# Minibinder variants against the terminase small subunit

Terminase small subunit (possibly a single domain): MKYLAKRRTKEQIEKDKQDKKTRIQFTDWLYKQYDISFLPKYFFINLDKVYKGTYKNLNKPVPVEDLWDMWRKKMSFLRKIHEFNTRKGKKIEGAALVTYDLAIILSKYDGYLKWKEEQALAKTGKSEEQVNIDYEKMAISKSPKERDKNNDSLDIDSIIDEI

Starting binder: QEEDEEDIEAAAVRLPQEMAEFIRQVREEHPPEVAAELERLADSEEDPWWAEDEFVMDLMLKKLEAQ

This is the structural model for those sequences.
């Protein structure tokens, strides 16, 4: 039958308004993190495709809340990558760096969703053992690290010296 | 224009490949405690999903500085 274009519920309308507000806050945060005052139009076109799930090889939408959460959590990792590239002579700066980092963040989305789902189950599940039955049968002990005071802390500096 | 954008995205794709190759080399080389930590981080549901990446980048930076 005929589909009416403006048949959104009040809840949907409010969610759409909140999404637009959050997207602006996210890009303002990007300006601060990268110490830039401008992002080119192609970046916002790409970002819109990311939100819709049509960017490059994406097969699902990436909500701004997930994208921003990933970016915050990976910011230290991204800075280390930038240092690594700089030391190797690769100069990626400004808006190009934001574009570079976007591609890296998106490559991590599937892992992020898995981790987020596991976090939600741990918070709401009363039977954590039932949720983790397969892990218990495989892992055997409480955790691989076991908190052994003997040898579970690795000193990265001493390891690098041997490599 | 768009050539520059695609060059940047191609470089971003190469980095995860470099990290994967680095992990493979570490697992085949002699520090078994590093390989065990990588497996623990990859399998642990209690650790943040970004912890393995941080560990790998720290190793790669330290190796680069030592050269």
């Amino acid at each position: 039958m005929k589909y009416l274009a403006k048949r959104r519920t009040k809840e949907q309308i409010e969610k759409d308004k909140q999404d637009k507000k959050t997207r602006i806050q996210f890009t303002d945060w990007l300006y601060k993190q990268y110490d830039i005052s401008f992002l080119p139009k192609y970046f916002f076109i790409n970002l819109d495709k990311v939100y819709k799930g049509t960017y490059k090889n994406l097969n699902k939408p990436v909500p701004v809340e997930d994208l921003w959460d990933m970016w915050r959590k990976k910011m230290s990792f991204l800075r280390k990558i930038h240092e690594f590239n700089t030391r190797k002579g690769k100069k990626i700066e400004g808006a190009a760096l934001v574009t570079y980092d976007l591609a890296i963040i998106l490559s991590k989305y599937d892992g992020y969703l898995k981790w987020k789902e596991e976090q939600a189950l741990a918070k709401t599940g009363k039977s954590e053992e039932q949720v983790n039955i397969d892990y218990e049968k495989m892992a055997i002990s409480k955790s691989p690290k076991e908190r052994d005071k003997n040898n579970d802390s690795l000193d990265i500096d001493s390891i690098i010296d041997e490599i | 224009q768009e050539e520059d954008e695609e060059d940047i995205e191609a470089a971003a794709v190469r980095l995860p490949q470099e990290m994967a190759e680095f992990i493979r080399q570490v697992r085949e080389e002699h520090p078994p405690e590093v390989a065990a930590e990588l497996e623990r981080l990859a399998d642990s549901e209690e650790d943040p999903w970004w912890a393995e990446d941080e560990f790998v980048m720290d190793l790669m930076l330290k190796k680069l500085e030592a050269q």

All structures and outcomes below are computed predictions, not measurements, and real binding may differ.

## E45->M

The binder's loop residue E45 hydrogen-bonded through its backbone to target Q119. Our model estimated that E45->M left binding about unchanged. M45 found no lasting partner, so that bond was probably dispensable here. The starting binder remained the current lead.

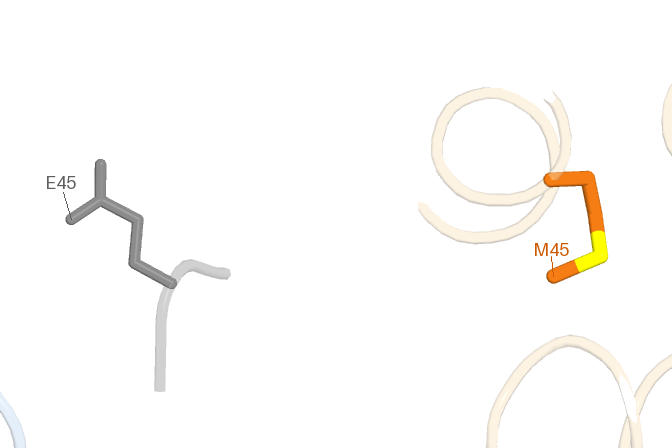
E45->M with no target residue nearby; close-ups show old side chains in gray, new ones in orange and target residues in blue. Here and below, any dashes link polar atoms that lie close in one sampled model; the discussion ignores those that don't recur across predictions.

## P48->N

P48, in the binder's helix 3, grazed target W115. Our calculations indicated that P48->N disfavored complex formation, and it was dropped. N48 grazed W115 too, so local contacts did not explain the result, although binder E54 lost its bonds to target K80 and the F77 backbone.

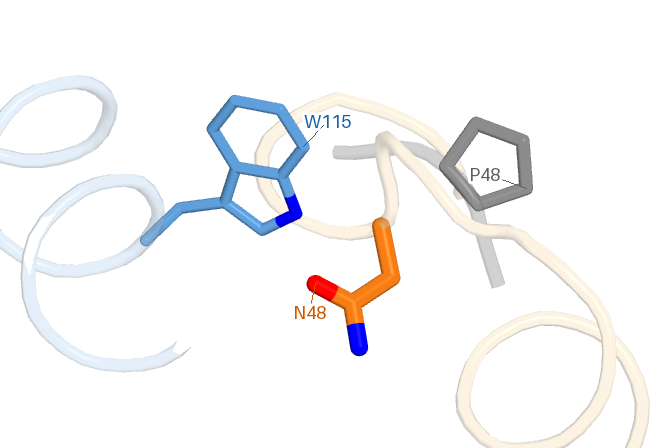
P48->N beside target W115.

## E9->K/E33->D/P48->E/M57->D

In helix 1, E9 formed a salt bridge with target K56. E33 in helix 2 had no regular partner, P48 grazed target W115, and M57 in helix 3 nestled among target F77, K80, I81 and F84. With these replacements, the predicted association seemed to deteriorate sharply, and the variant was discarded. No reliable complex emerged. D57 would bring charge into a largely hydrophobic patch and K9 would face another lysine, but neither was tested alone.

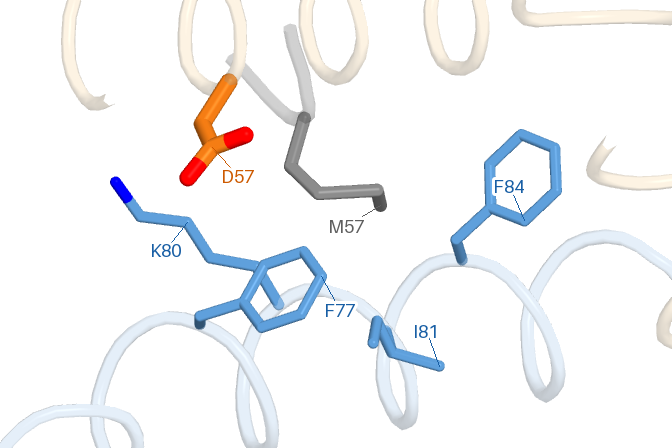
M57->D overlaid on the earlier pose, with target F77, K80, I81 and F84.

## E5->L/R27->K/E45->T/E52->Y

E5 in helix 1 lay against target Y42 and hydrogen-bonded to N46, while E45 made its backbone bond to target Q119. Binder R27 and E52 had no consistent contacts. This variant gave a predicted affinity gain and became the current lead. The binder shifted, with L5 still on Y42, T45 brushing target E118, and K27 and Y52 unengaged. Leucine may suit the aromatic surface better than glutamate, though its share of the gain was unknown.

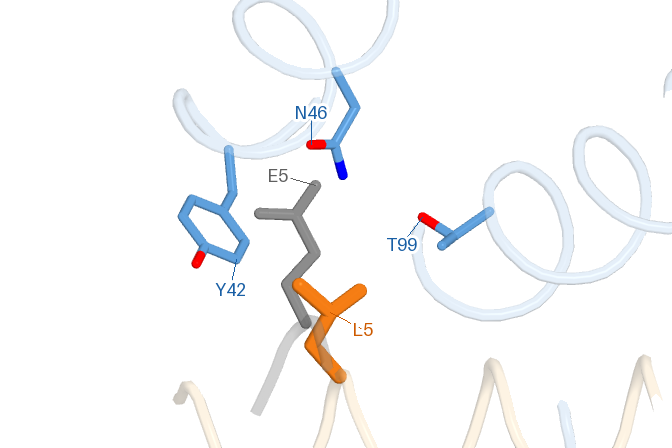
E5->L near target Y42, N46 and T99.

## L15->D/E29->P/E37->L/L59->R

L15 in helix 1 rested on target I81 and I104. E29 and E37 skimmed target S153 and M138, respectively, and L59 had no firm contact in this pose. Our model estimated that these replacements greatly diminished binding, so they were not kept. The variant could not be placed with confidence. Burying aspartate against isoleucines would be costly, and P29 may also have distorted helix 1.

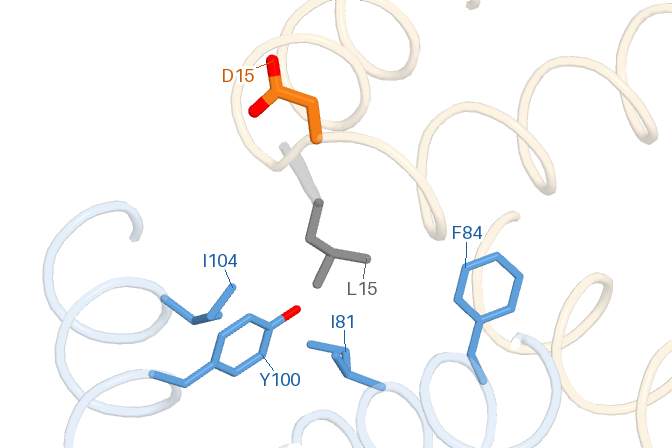
L15->D overlaid on the earlier pose, with target I81, F84, Y100 and I104.

## E9->A/P16->L/L64->E/E65->A

E9 bonded to target Y55 and K56, while P16 in helix 1 lacked a partner. Near the end of helix 3, L64 lay against target F84, R87 and K88, and E65 paired with target R87 but sat near the like-charged E83. Our calculations indicated that the replacements favored complex formation, making this the current lead.

In the shifted pose, L16 lightly met target I104, S107 and K108, and binder A12 settled onto I104. E64 lay along R87 and K88, while A9 and A65 kept only faint contacts. Removing a helical proline and placing an acid beside basic residues plausibly outweighed the lost salt bridges.

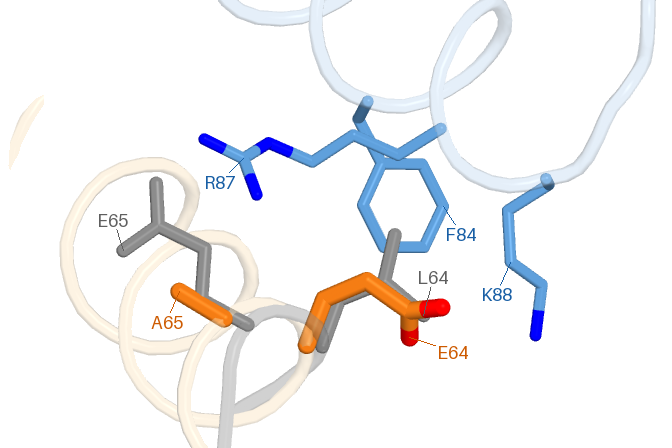
L64->E/E65->A near target F84, R87 and K88, with the old binder overlaid on the new pose.

## I8->A/V13->R/P48->G/W50->I

In helix 1, I8 contacted target A96, T99 and Y100, and V13 was free. P48 grazed target W115, and W50 in helix 3 covered target K73, K74 and Y135. With these replacements, the predicted association seemed to improve, and the variant became the current lead.

A8 retained the same partners, I50 kept K73, G48 touched nothing consistently, and R13 sat near the like-charged target K56. The binder moved, bringing its E2 onto target Y42 and its L5 onto target F43 and A95. Smaller side chains may have allowed closer seating.

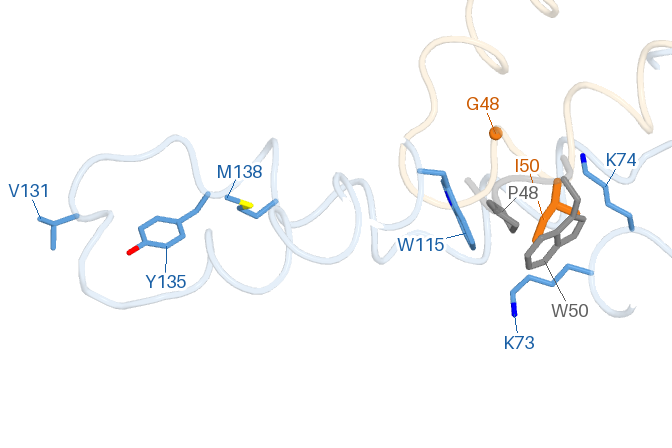
W50->I/P48->G near target K73, K74, W115 and Y135.

## D7->S

D7 in helix 1 had no lasting contact with the target. D7->S gave approximate parity in predicted affinity and was not adopted. Despite a shift in pose, S7 also stayed unengaged, suggesting that this side chain mattered little.

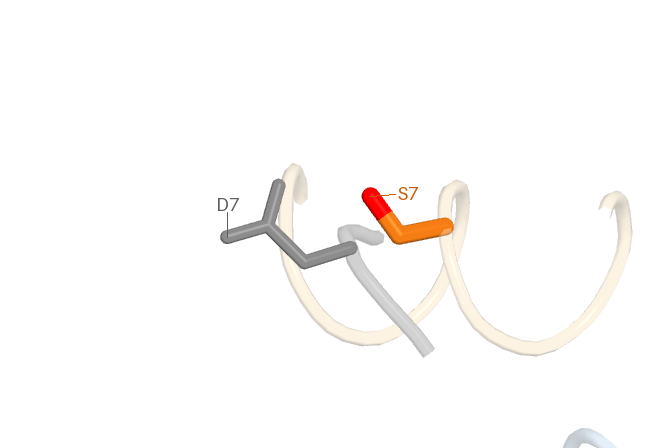
D7->S with no target residue nearby.

## H30->G

H30, in the loop after helix 1, had no regular target partner. Our model estimated that H30->G boosted binding, and it entered the current lead. G30 made no contact either, but the pose changed and binder T45 and E46 gained backbone hydrogen bonds to target Q119. Glycine permits unusual backbone angles, so it may have eased the turn and helped indirectly.

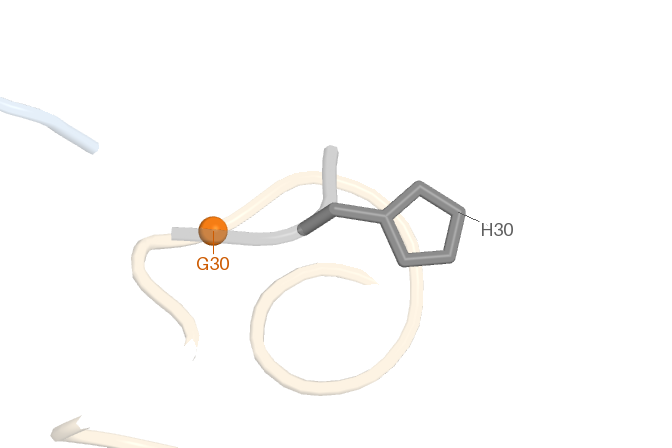
H30->G with no target residue nearby.

## E2->F/T45->M/D53->F/E64->W

E2 leaned on target Y42, and T45 contacted target W115, E118 and Q119. D53 in helix 3 bridged to target K74 and K108 while touching F77, and E64 met target F84, R87 and K88. Our calculations indicated that the replacements strongly disfavored complex formation, and they were rejected. No dependable pose was found. F53 would leave the lysines without their acidic partner, a plausible cause, although the other bulky side chains could have contributed.

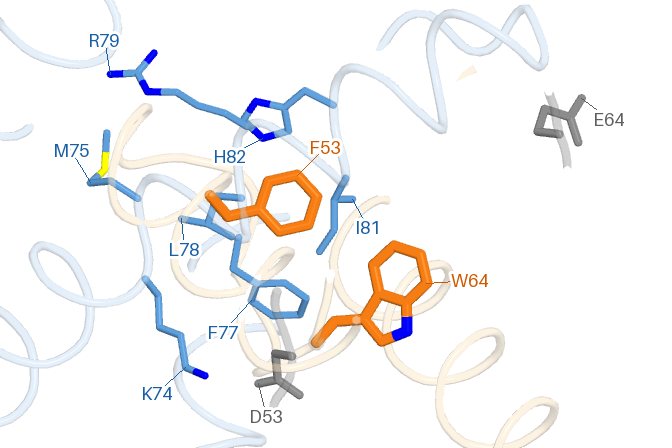
D53->F/E64->W overlaid on the earlier pose, with target residues including K74, F77 and I81.

## L5->W/D47->E/E54->Q/M60->H

L5 fitted among target Y42, F43, A95 and T99, and D47 in the loop brushed target W115. In helix 3, E54 hydrogen-bonded to target S76 and lay along F77 and K80, while M60 touched target F84. With these replacements, the predicted association seemed to deteriorate badly, so the current lead stood. The model gave no trustworthy arrangement. Tryptophan may have overfilled the space around position 5, and Q54 removed a negative charge beside K80.

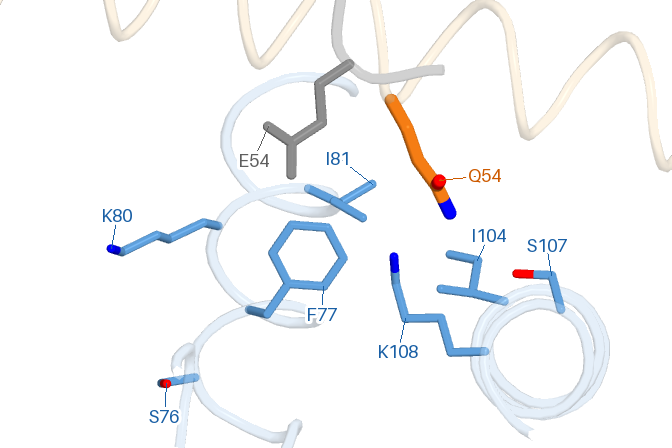
E54->Q with target residues including S76, F77 and K80.

## R13->L/E18->F/E33->D/E64->M

R13 skimmed target K56, and E18 in helix 1 touched target F84 and paired with K88. E33 met target L154 near the like-charged E162, and E64 lay along target F84, R87 and K88. The variant showed rough parity in predicted affinity and was not carried forward. In a shifted pose, F18 kept F84 without the salt bridge, M64 kept the same partners, and L13 and D33 were unengaged. Hydrophobic contact may have offset the lost charge pairing.

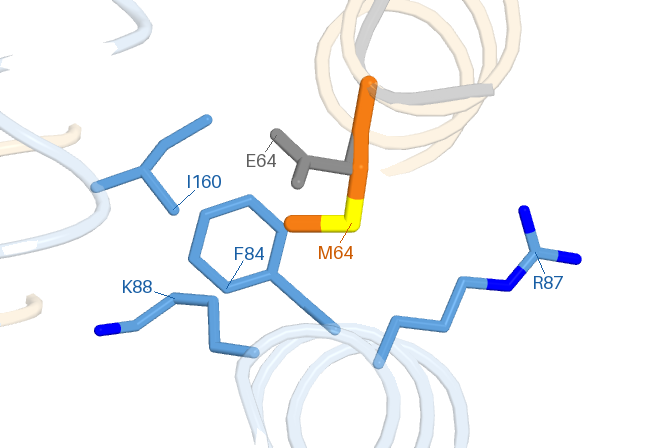
E64->M near target F84, R87, K88 and I160, with the old binder overlaid on the new pose.

## E6->T/A11->V/L15->H/L16->K

These replacements all lay in helix 1. E6 bonded to target Y42 and K56, A11 touched target Y100, L15 contacted target I81, F84 and Y100, and L16 rested on target I104. Our model estimated that the variant greatly diminished binding, and it was discarded. T6 and K16 lost their partners, H15 kept only I81, and V11 stayed on Y100. The binder shifted and its L5 left target Y42 and F43. Polar replacements for the leucines probably loosened the helix, perhaps compounded by the missing E6 bonds.

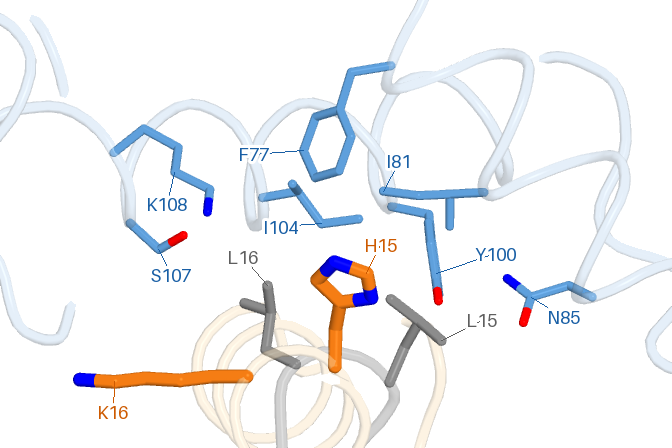
L15->H/L16->K with target residues including I81, Y100 and I104.

## L5->I/E6->N/W49->V/I50->Q

L5 and E6 held helix 1 against target Y42 and nearby residues. W49 in helix 3 was surrounded by target M70, K73, K74, K108, G111, Y112 and W115, with hydrogen bonds involving K74 and K108. I50 touched target K73 and W115. Our calculations indicated that the replacements heavily disfavored complex formation, and none was kept. No credible complex was obtained. Valine could hardly fill the tryptophan's pocket, making W49->V the likeliest contributor, though it was not isolated.

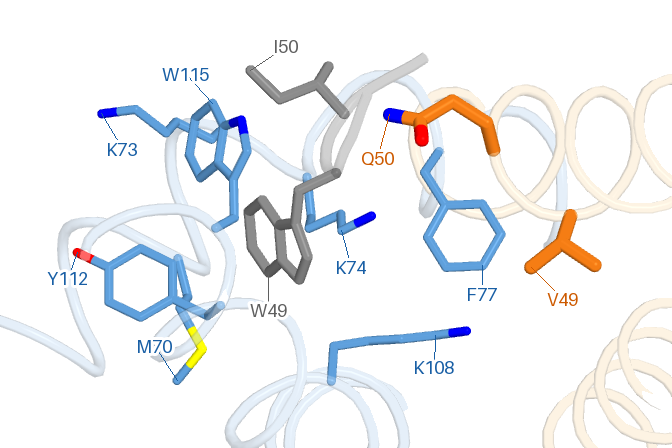
W49->V/I50->Q overlaid on the earlier pose, with target residues including M70, K73, Y112 and W115.

## R13->S/L16->I/V34->L/M60->A

R13 grazed target K56, while L16, V34 in helix 2 and M60 rested on target I104, I159 and F84, respectively. With these replacements, the predicted association seemed to hold, and the current lead stayed. S13 was free, I16 made only light contact around I104, L34 additionally reached target I163, and A60 still touched F84. Keeping the contact positions nonpolar probably limited the effect.

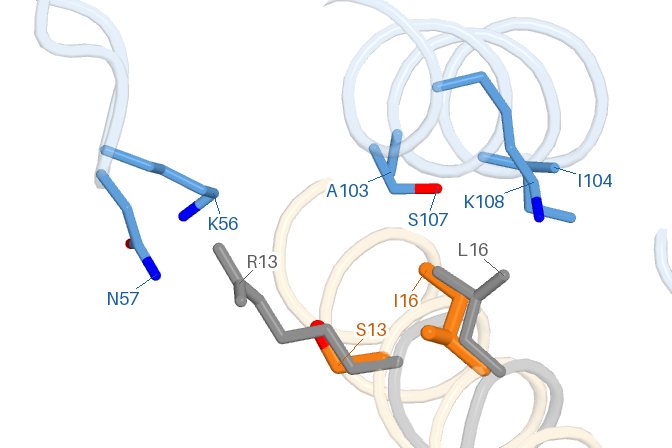
L16->I/R13->S with target residues including K56, A103, I104 and S107.

## V34->M/I50->E/D53->M/E54->M

V34 touched target I159, and I50 touched target K73 and W115. D53 paired with target K74 and K108, and E54 contacted target S76, F77 and K80. This variant gave a large predicted affinity loss and was dropped. M34 added target I163 and E50 bridged to K74, but M53 and M54 retained only F77. As the binder shifted, helix 1 lost contacts with target Y100 and I104. The new salt bridge apparently could not substitute for the original polar network.

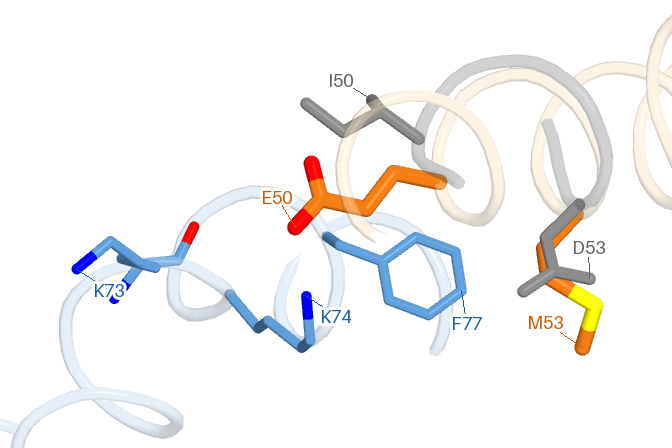
I50->E/D53->M near target K73, K74 and F77, with the old binder overlaid on the new pose.

## M60->Y

M60 lay against target F84. Our model estimated that M60->Y made little difference to binding, so it was not adopted. Y60 met the same ring, while binder E54 gained a salt bridge to target K80 and binder L15 lost target F84 and Y100. Together with the alanine variant, this suggested that position 60 accepted a range of sizes.

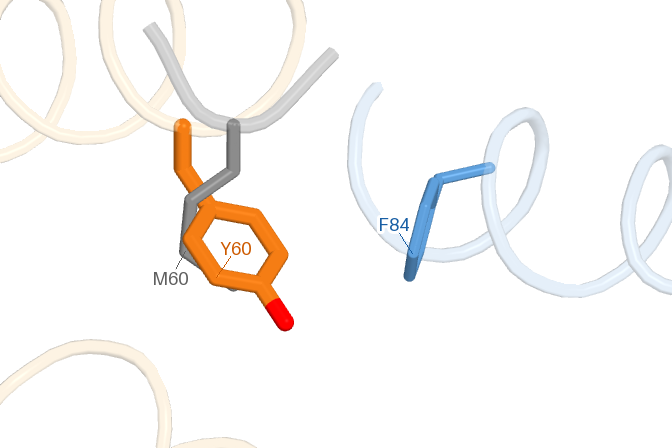
M60->Y beside target F84.

## P31->L/I50->Y/L61->Y/K62->V

The loop residue P31 rested on target E162 and I163, and I50 on target K73 and W115. In helix 3, L61 contacted target K80, E83 and F84, while K62 paired with target D157 and lay along I156 and I160. Our calculations indicated that the replacements disfavored complex formation, and they were not retained. In the shifted pose, Y50 kept its partners and Y61 traded K80 for R87, but L31 and V62 disengaged. Less contact with the target's C-terminal region, and the lost loop bonds to its Q119, probably contributed.

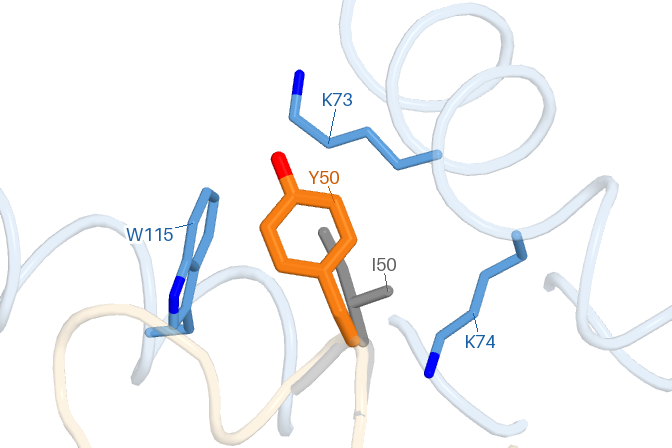
I50->Y near target K73, K74 and W115, with the old binder overlaid on the new pose.

## The resulting design and the target's preferences

The best design was the one completed by H30->G, with a confidently modelled interface and much better predicted binding than the start. It carried E5->L/I8->A/E9->A/V13->R/P16->L/R27->K/H30->G/E45->T/P48->G/W50->I/E52->Y/L64->E/E65->A.

Final binder: QEEDLEDAAAAARRLLQEMAEFIRQVKEEGPPEVAAELERLADSTEDGWIAYDEFVMDLMLKKEAAQ

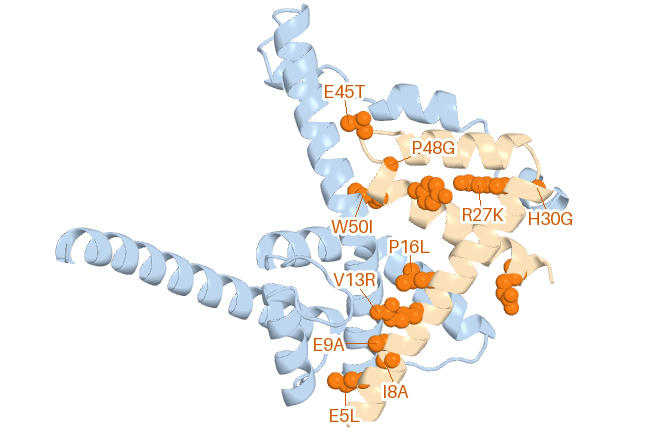
The final complex, with the target in pale blue, the binder in pale orange and side chains differing from the start as orange spheres.

The predictions favored a nonpolar face on helix 1: L5 against target Y42 and F43, small alanines at 8, 11 and 12 along target Y100, and leucines at 15 and 16 toward target I81 and I104. On helix 3, they favored retaining W49 in the pocket lined by target M70, Y112 and W115, and M57 against target F77, I81 and F84.

Polar partners complemented that packing: D53 for target K74 and K108, E54 and D58 around target K80, E6 for target K56, and K62 for target D157. Binder P31 and V34 covered target I163 and I159, and glycine suited the loop at 30. Binder positions 7, 13 and 60 appeared tolerant.

The predictions argued against asparagine at 48 and, less directly, against polar or charged residues at 15, 16 and 57, shrinking W49, or removing the acids at 53 and 54. Those latter warnings came from combined replacements, so each individual effect remained an inference.